# Questions at an Antibody Interface: A Phage Protein from Absicoccus

The target is a phage protein from the bacterial genus Absicoccus, possibly one domain of a longer chain.

Target sequence: MNTMQLEINGKEYTFKASIAFMRDLNKKVKEKANDRDVDVGMIYSLAGVIDRDIEALIDVLYAMNINFTPRIKKETLESYIEDCEDIDGLFDEVTDFLSKANVSKAKMKQLMDAIKKNQKGTK

The site joins two helical stretches, one around Tyr44 to Asp51 and one around Gln110 to Ile115, with nearby strand residues and a flexible tail from Lys117 to Lys123. It offers three kinds of surface: a small greasy patch, an acidic corner at Asp51 and Asp53, and a tail rich in lysine.

The binder is an antibody Fv. Prefixes H: and L: mark its heavy and light chains, numbered sequentially; residues without a prefix belong to the target. Structures and outcomes alike are computed from modelled interfaces, and nothing here is measured.

Starting design, heavy then light chain: VH: QVQLLQGGAGLLKPSETLSLTCAVYGGSYYVRYGSWIRQPPGKGLEWIGEITSNGKTNYNPSLESRISISVDTSKNQVFLRVRFVTAADTAVYFCSGLLLDLGNLTFINIWGQGTMVTVSS VL: DIVMTQSPLSLPVTPGEPASISCRSSQSLVDSDGDSYLVWYLQKPGQAPHLLIYLASNRYSGVPGRFSGSGSGTDFTLKISRVEVEDVGVYYCMQGLEDPATFGQGTKLEIK

## 1. H:F107Y + L:L97T

Problem: Phe107 is in CDR-H3 and Leu97 in CDR-L3. Is H:F107Y + L:L97T likely to strengthen binding?

Solution: No, it is probably neutral, and the incumbent stays. H:Tyr107 packs against Ala114, Ile115 and Asn118, just as H:Phe107 does. Position L:97 has no steady target contact with either residue. The likely reason is that one aromatic ring simply replaces another.

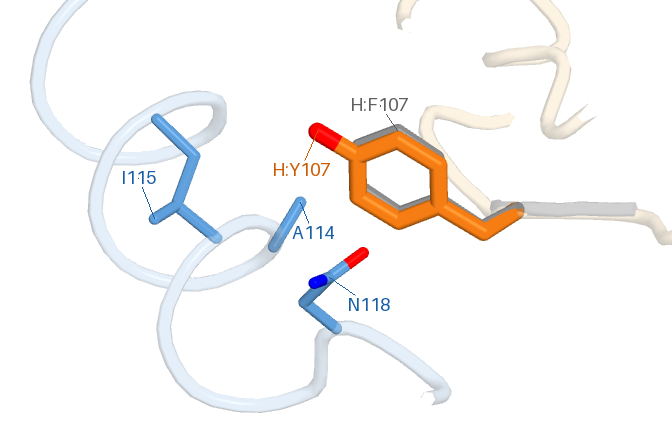
Close-up of H:F107Y with target residues Ala114, Ile115 and Asn118; the old side chain is gray, the new one orange and the target blue. Only one of the repeated predictions is pictured each time, with dashes for its possible hydrogen bonds; the description keeps to bonds found in a majority of the models.

## 2. H:F107P

Problem: The same CDR-H3 position now takes a compact, rigid residue. What happens to predicted binding if we go with H:F107P?

Solution: It improves, and this variant becomes the incumbent. H:Phe107 leans on Ala114, Ile115 and Asn118, whereas H:Pro107 rests on Lys117, Asn118 and Gln119. H:Leu98, L:Tyr54 and L:Tyr60 all gain packing on Gln119, while L:Tyr54 and L:Leu55 give up Gly121. Perhaps the smaller side chain lets its neighbors settle closer to Gln119.

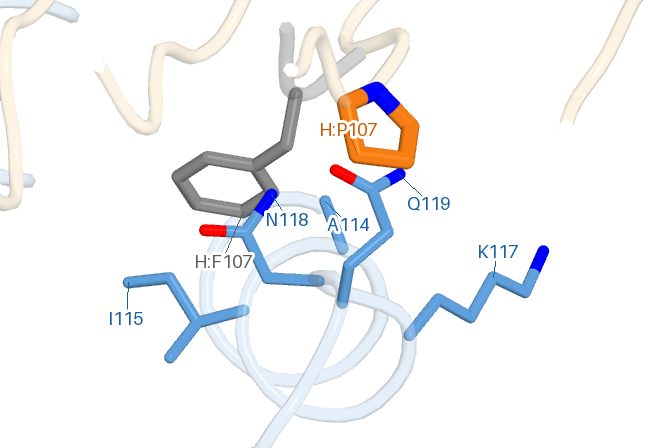
Close-up of H:F107P with target residues Ala114, Ile115, Lys117, Asn118 and Gln119.

## 3. H:G34W + H:S53H + H:N109H

Problem: These changes fall in CDR-H1, CDR-H2 and CDR-H3, in that order. Could you be kind and say whether after H:G34W + H:S53H + H:N109H the binder is expected to attach better than before?

Solution: Yes, it is expected to attach better, and the trio is carried forward. H:Ser53 hydrogen-bonds to Asp51; H:His53 bonds instead to Tyr44 and Asp53 and packs on Tyr44. H:Asn109 bonds to Thr122, while H:His109 bonds to the backbone of Lys123 and packs on that residue. Position H:34 has no steady target contact before or after. Histidine's larger, polar ring may explain the added contacts, but the three changes cannot be credited separately.

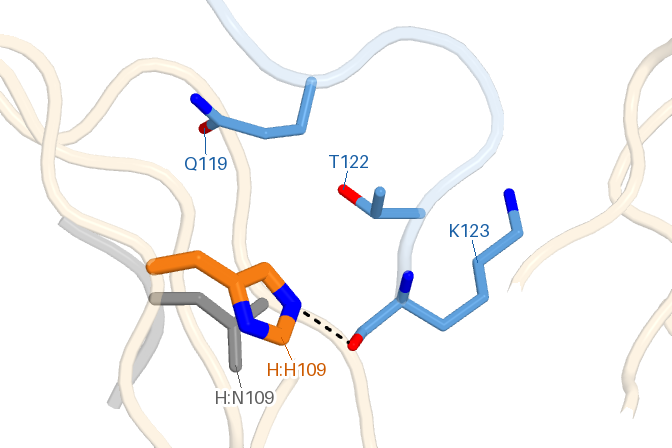
Close-up of H:N109H with target residues Gln119, Thr122 and Lys123.

## 4. H:S28A + H:L105R + H:H109R

Problem: One CDR-H1 residue loses its hydroxyl, and two CDR-H3 residues become arginine. Is H:S28A + H:L105R + H:H109R likely to make the binder stickier toward the target?

Solution: No, it is likely far less sticky, and the incumbent stays. In the incumbent, H:Ser28 packs on Glu31, H:Leu105 on Gln110, and H:His109 on Lys123, with a hydrogen bond to that lysine's backbone. The model cannot place the new variant reliably, so its contacts can't be read. One plausible factor is repulsion between the added positive charge and the target's lysines.

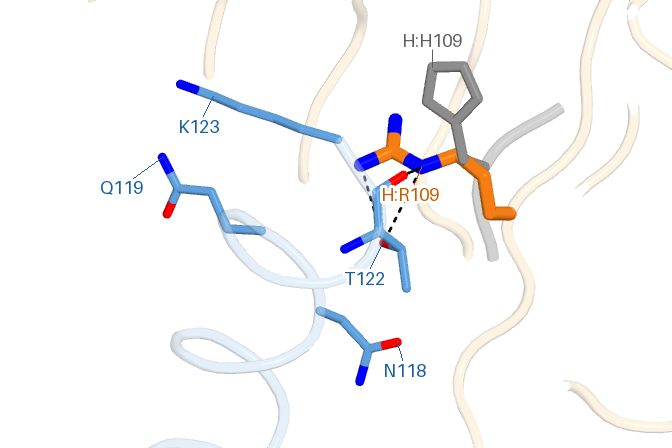
Close-up of H:H109R with target residues Asn118, Gln119, Thr122 and Lys123.

## 5. H:S28K

Problem: The CDR-H1 serine becomes a long, charged lysine. Rate H:S28K as a modification to the binder's predicted binding.

Solution: Neutral, most likely, so the incumbent stays. H:Ser28 packs on Glu31. H:Lys28 reaches past it to pack on Ala33, Asp35 and Val40, and forms a salt bridge with Asp35. The new charge pair looks attractive, yet the cost of holding a flexible side chain in place may cancel the gain.

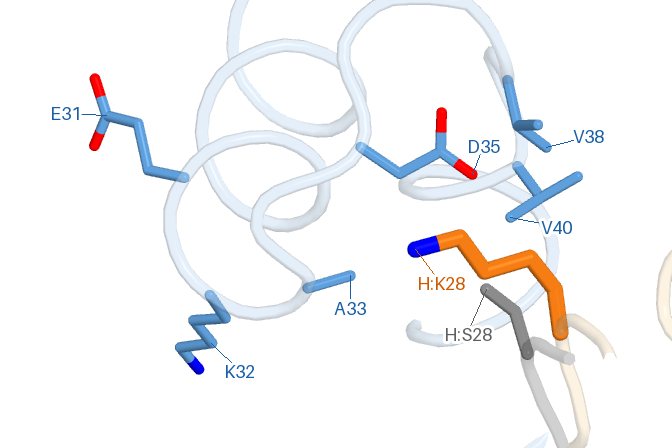
Close-up of H:S28K with target residues Glu31, Lys32, Ala33, Asp35, Val38 and Val40.

## 6. H:Y30R + L:G96R

Problem: Arginine enters twice, in CDR-H1 and in CDR-L3. Can H:Y30R + L:G96R be regarded as beneficial for predicted engagement of the target?

Solution: No, it is strongly detrimental in the prediction, and the incumbent stays. H:Tyr30 packs on Tyr44, Ala47, Gly48 and Asp51 and hydrogen-bonds to Asp51. H:Arg30 keeps only Tyr44 and Ala47, adding a salt bridge with Asp53. L:Arg96 makes only slight contact with Gly121, Thr122 and Lys123. Nearby, H:Trp47 and H:His109 lose contacts with Lys123, and L:Val39 loses Thr122. Like charges meeting at Lys123 may contribute, though the two changes are not separated.

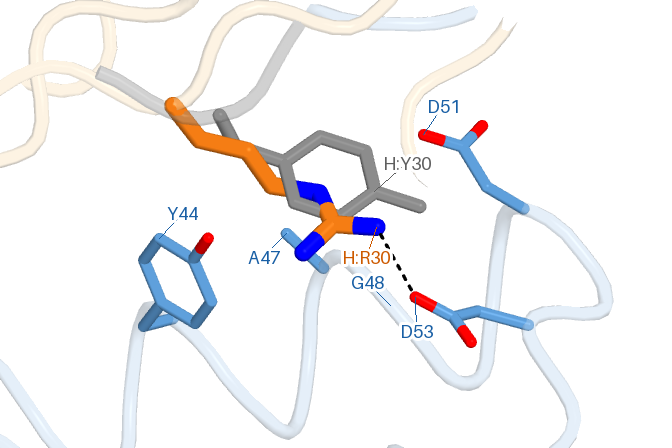
Close-up of H:Y30R with target residues Tyr44, Ala47, Gly48, Asp51 and Asp53.

## 7. H:Y30K + H:L100R + L:Y54W

Problem: Two positive charges enter CDR-H1 and CDR-H3, and a light-chain framework tyrosine becomes tryptophan. Is H:Y30K + H:L100R + L:Y54W likely to strengthen binding?

Solution: No, it probably weakens it greatly, and the incumbent stays. H:Lys30 keeps none of the tyrosine's steady contacts. H:Leu100 only grazes the second helix, whereas H:Arg100 forms salt bridges with Asp51 and Asp53. L:Tyr54 bonds to the backbone of Lys117 and packs on Gln119; L:Trp54 packs on Gly121 and Thr122 instead. The whole pose shifts. It seems the new charge pairs do not repay the lost contacts, including the aromatic packing at H:30.

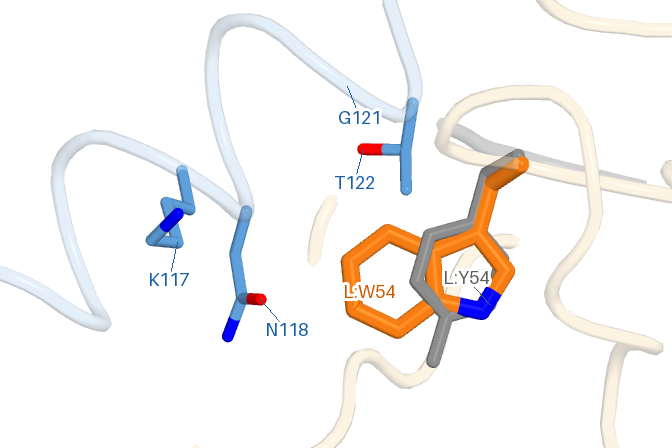
Close-up of L:Y54W, with the old binder laid onto the new pose, and target residues Lys117, Asn118, Gly121 and Thr122.

## 8. H:S35E + H:N54R + L:Y54S

Problem: The changes sit in CDR-H1, CDR-H2 and the light-chain framework. What happens to predicted binding if we go with H:S35E + H:N54R + L:Y54S?

Solution: Nothing really; it is roughly unchanged, and the incumbent stays. H:Ser35 packs on Lys123, but H:Glu35 merely grazes Thr122. H:Arg54 still packs on Asp53 yet loses asparagine's hydrogen bond to the backbone of Arg52. L:Ser54 has no steady contact. The pose shifts, and H:Glu50 trades its salt bridge with Lys123 for one with Lys120, while H:Tyr33 also packs on Lys120. These gains may offset the losses.

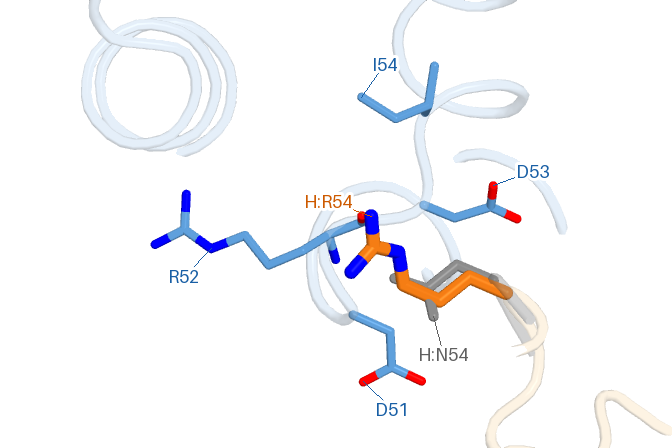
Close-up of H:N54R with target residues Asp51, Arg52, Asp53 and Ile54.

## 9. H:Y29N + H:R32W + H:H53I

Problem: Two CDR-H1 residues and one in CDR-H2 change together. Could you be kind and say whether after H:Y29N + H:R32W + H:H53I the binder is expected to attach better than before?

Solution: No, it is expected to attach much less well, and the incumbent stays. H:Arg32 forms a salt bridge with Asp51 and packs on Ile115. H:Trp32 packs on Asp51, Ala114 and Ile115, but carries no charge. H:His53 bonds to Tyr44 and Asp53, while H:Ile53 only skims Tyr44 and Asp51. Position H:29 lies lightly against Tyr44 either way. Greasy side chains probably answer the acidic corner poorly.

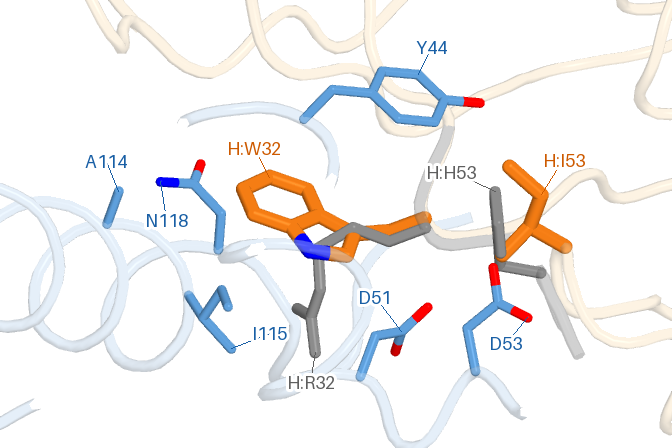
Close-up of H:R32W and H:H53I with target residues Tyr44, Asp51, Asp53, Ala114, Ile115 and Asn118.

## 10. H:N54F + L:Y54N

Problem: Two positions that share a number, one in CDR-H2 and one in the light-chain framework, change together. Is H:N54F + L:Y54N likely to make the binder stickier toward the target?

Solution: No, its stickiness is likely unchanged, and the incumbent stays. H:Phe54 packs on Gly48, Asp53 and Ala56, giving up asparagine's bond to the backbone of Arg52. L:Asn54 bonds to the backbones of Lys117 and Lys120 and packs on Thr122. Meanwhile H:Tyr30 loses its contacts with Gly48 and Asp51. The new contacts may be paid for by that loss.

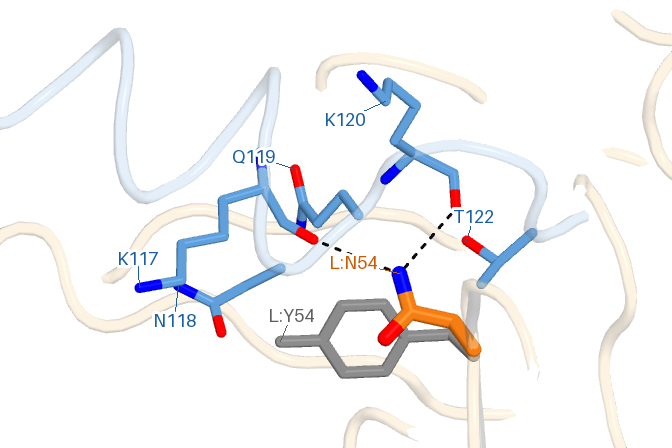
Close-up of L:Y54N, with the old binder laid onto the new pose, and target residues Lys117, Asn118, Gln119, Lys120 and Thr122.

## 11. H:R32H + H:H53N + H:G103K

Problem: One change falls in each heavy-chain CDR. Rate H:R32H + H:H53N + H:G103K as a modification to the binder's predicted binding.

Solution: Harmful, most likely, and the incumbent stays. H:His32 still packs on Ile115, but a hydrogen bond to Asp51 replaces arginine's salt bridge. H:Asn53 keeps a bond to Asp53 and loses Tyr44. H:Gly103 sits lightly by Glu31, and H:Lys103 finds no steady partner. Losing arginine's full charge beside Asp51 is a likely contributor, though not an isolated one.

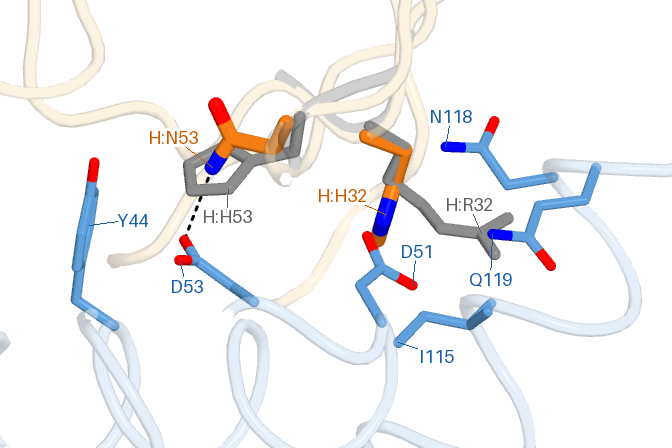
Close-up of H:R32H and H:H53N with target residues Tyr44, Asp51, Asp53, Ile115, Asn118 and Gln119.

## 12. H:Y33T + H:T52N

Problem: A CDR-H1 tyrosine shrinks to threonine while a CDR-H2 threonine becomes asparagine. Can H:Y33T + H:T52N be regarded as beneficial for predicted engagement of the target?

Solution: Yes, it is beneficial in the prediction, and the pair joins the incumbent. H:Tyr33 bonds to the backbone of Thr122, and H:Thr33 has no steady contact. Position H:52 has none before or after. Elsewhere, H:Tyr30 gains a bond to the backbone of Ala47 and H:His53 packs on Asp53, though H:His53 loses its bond to Tyr44. These contacts do not clearly explain the gain.

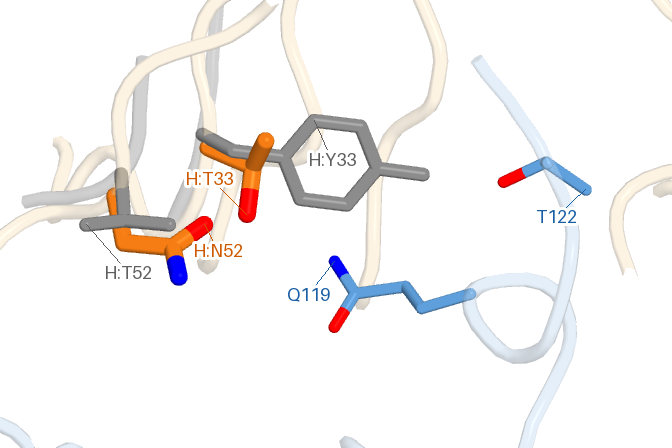
Close-up of H:Y33T and H:T52N with target residues Gln119 and Thr122.

## 13. H:P107F

Problem: The CDR-H3 proline returns to the starting phenylalanine, now in the newer background. Is H:P107F likely to strengthen binding?

Solution: No, it probably weakens it, and the incumbent stays. H:Pro107 packs on Ala114 and Asn118; H:Phe107 touches both and adds Ile115. More contact does not mean a better prediction here. The bulky ring may simply fit this spot less well than compact proline.

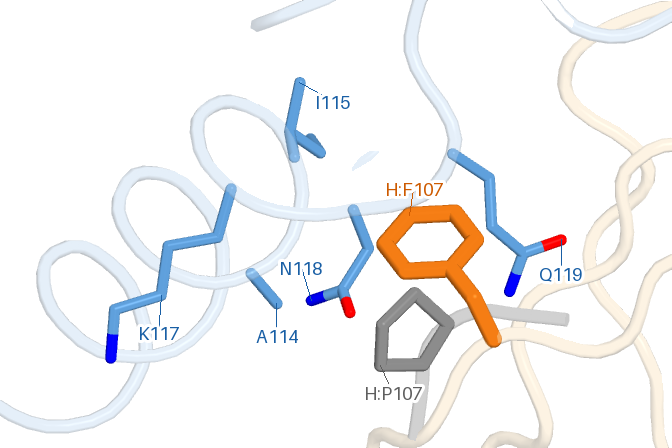
Close-up of H:P107F with target residues Ala114, Ile115, Lys117, Asn118 and Gln119.

## 14. H:N54Y + H:L102F + L:V39S

Problem: CDR-H2 and CDR-H3 gain aromatic rings, while CDR-L1 swaps valine for serine. What happens to predicted binding if we go with H:N54Y + H:L102F + L:V39S?

Solution: Binding gets weaker, and the incumbent stays. H:Tyr54 packs on Asp53, Glu55 and Ala56 but loses asparagine's bond to the backbone of Asp51. H:Leu102 packs on Val40 and Tyr44, and H:Phe102 adds Glu31 and Ile43. L:Val39 packs on Thr122, where L:Ser39 has only slight contact. H:Tyr30 also loses several contacts, perhaps because the added bulk disturbs its setting.

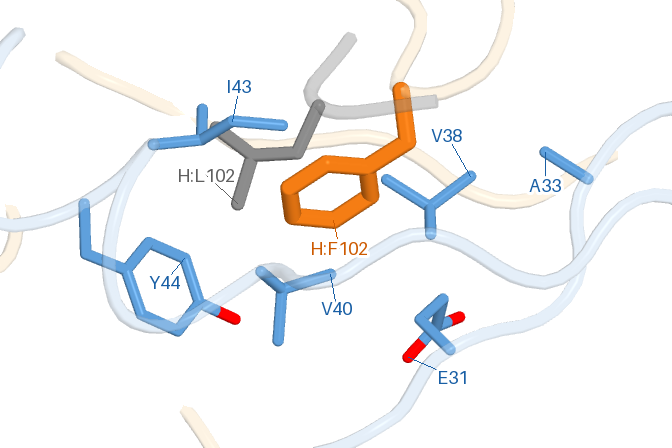
Close-up of H:L102F with target residues Glu31, Ala33, Val38, Val40, Ile43 and Tyr44.

## 15. H:S28K + H:Y30V + H:L98F

Problem: Two changes fall in CDR-H1 and one in CDR-H3. Could you be kind and say whether after H:S28K + H:Y30V + H:L98F the binder is expected to attach better than before?

Solution: No, it is expected to attach far less well, and the incumbent stays. H:Val30 packs only on Tyr44, losing Ala47, Gly48 and Asp51 along with both hydrogen bonds. H:Lys28 packs on Ala33 instead of Glu31, and H:Phe98 gains packing on Asn118 and Gln119. H:His53 loses its contacts with Asp53. Valine has neither the ring nor the hydroxyl of tyrosine, a plausible part of the loss.

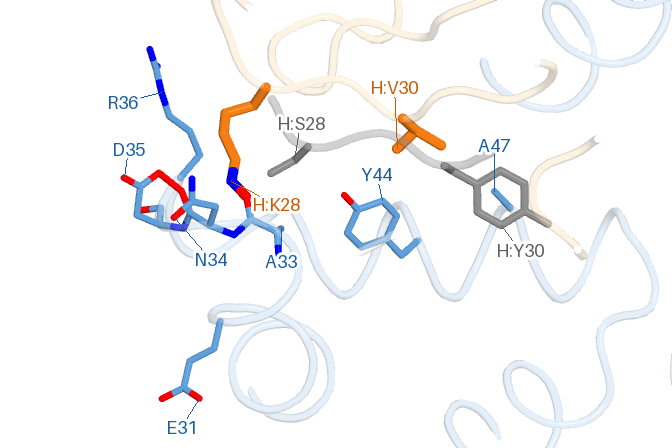
Close-up of H:Y30V and H:S28K with target residues Glu31, Ala33, Asn34, Asp35, Arg36, Tyr44 and Ala47.

## 16. H:L98F

Problem: The CDR-H3 leucine alone becomes phenylalanine. Is H:L98F likely to make the binder stickier toward the target?

Solution: No, its stickiness is likely unchanged, and the incumbent stays. H:Leu98 lies lightly against Gln119 and Thr122, while H:Phe98 packs on Ile115, Asn118 and Gln119. In exchange, H:His109 gives up Lys123 for a bond to the backbone of Asn118. The larger ring gains surface, but the losses at Lys123 may balance it.

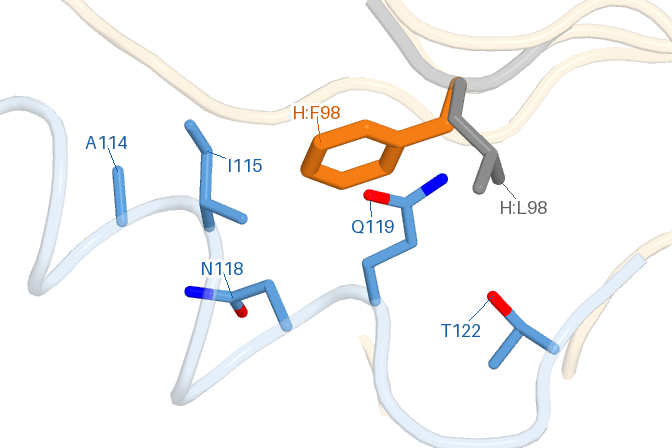
Close-up of H:L98F with target residues Ala114, Ile115, Asn118, Gln119 and Thr122.

## What this target wants from a binder

The overall best is the incumbent from H:Y33T + H:T52N, which also carries H:F107P and H:G34W + H:S53H + H:N109H. It is predicted to bind far better than the start.

Final design, heavy then light chain: VH: QVQLLQGGAGLLKPSETLSLTCAVYGGSYYVRTWSWIRQPPGKGLEWIGEINHNGKTNYNPSLESRISISVDTSKNQVFLRVRFVTAADTAVYFCSGLLLDLGNLTPIHIWGQGTMVTVSS VL: DIVMTQSPLSLPVTPGEPASISCRSSQSLVDSDGDSYLVWYLQKPGQAPHLLIYLASNRYSGVPGRFSGSGSGTDFTLKISRVEVEDVGVYYCMQGLEDPATFGQGTKLEIK

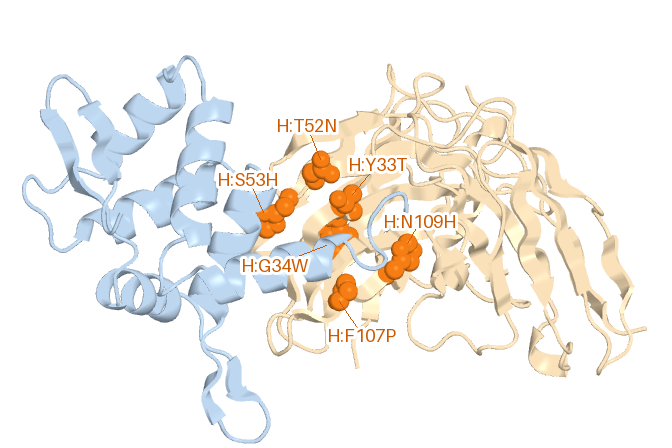
The whole final complex, with the target pale blue, the binder pale orange and the side chains that differ from the start shown as orange spheres.

The predictions favor a tyrosine at H:30, packed on Tyr44, Ala47, Gly48 and Asp51. Arginine, lysine and valine there all appear in much weaker variants, though always with other changes. They also favor arginine at H:32, paired with Asp51; tryptophan and histidine both appear in losing groups. Histidine at H:53 suits Tyr44 and Asp53, with the same caution about grouped changes.

The clearest lesson is at H:107, where proline beats phenylalanine in two separate single-change comparisons. Histidine at H:109 arrives with a winning trio and contacts Thr122 and Lys123. Arginine there belongs to a failing group, so extra positive charge near the lysine-rich tail looks unwise. Acidic residues suit that tail better on paper: H:Glu50 pairs with Lys123, and L:Asp33 and L:Asp35 with Lys120, although no variant replaces them.

Some positions look forgiving. H:S28K and H:L98F are each about neutral alone, and H:54 and L:54 accept some substitutions without a predicted loss. Above all, the predictions favor matching charge and shape over adding contacts: several variants gain contacts and still fare no better.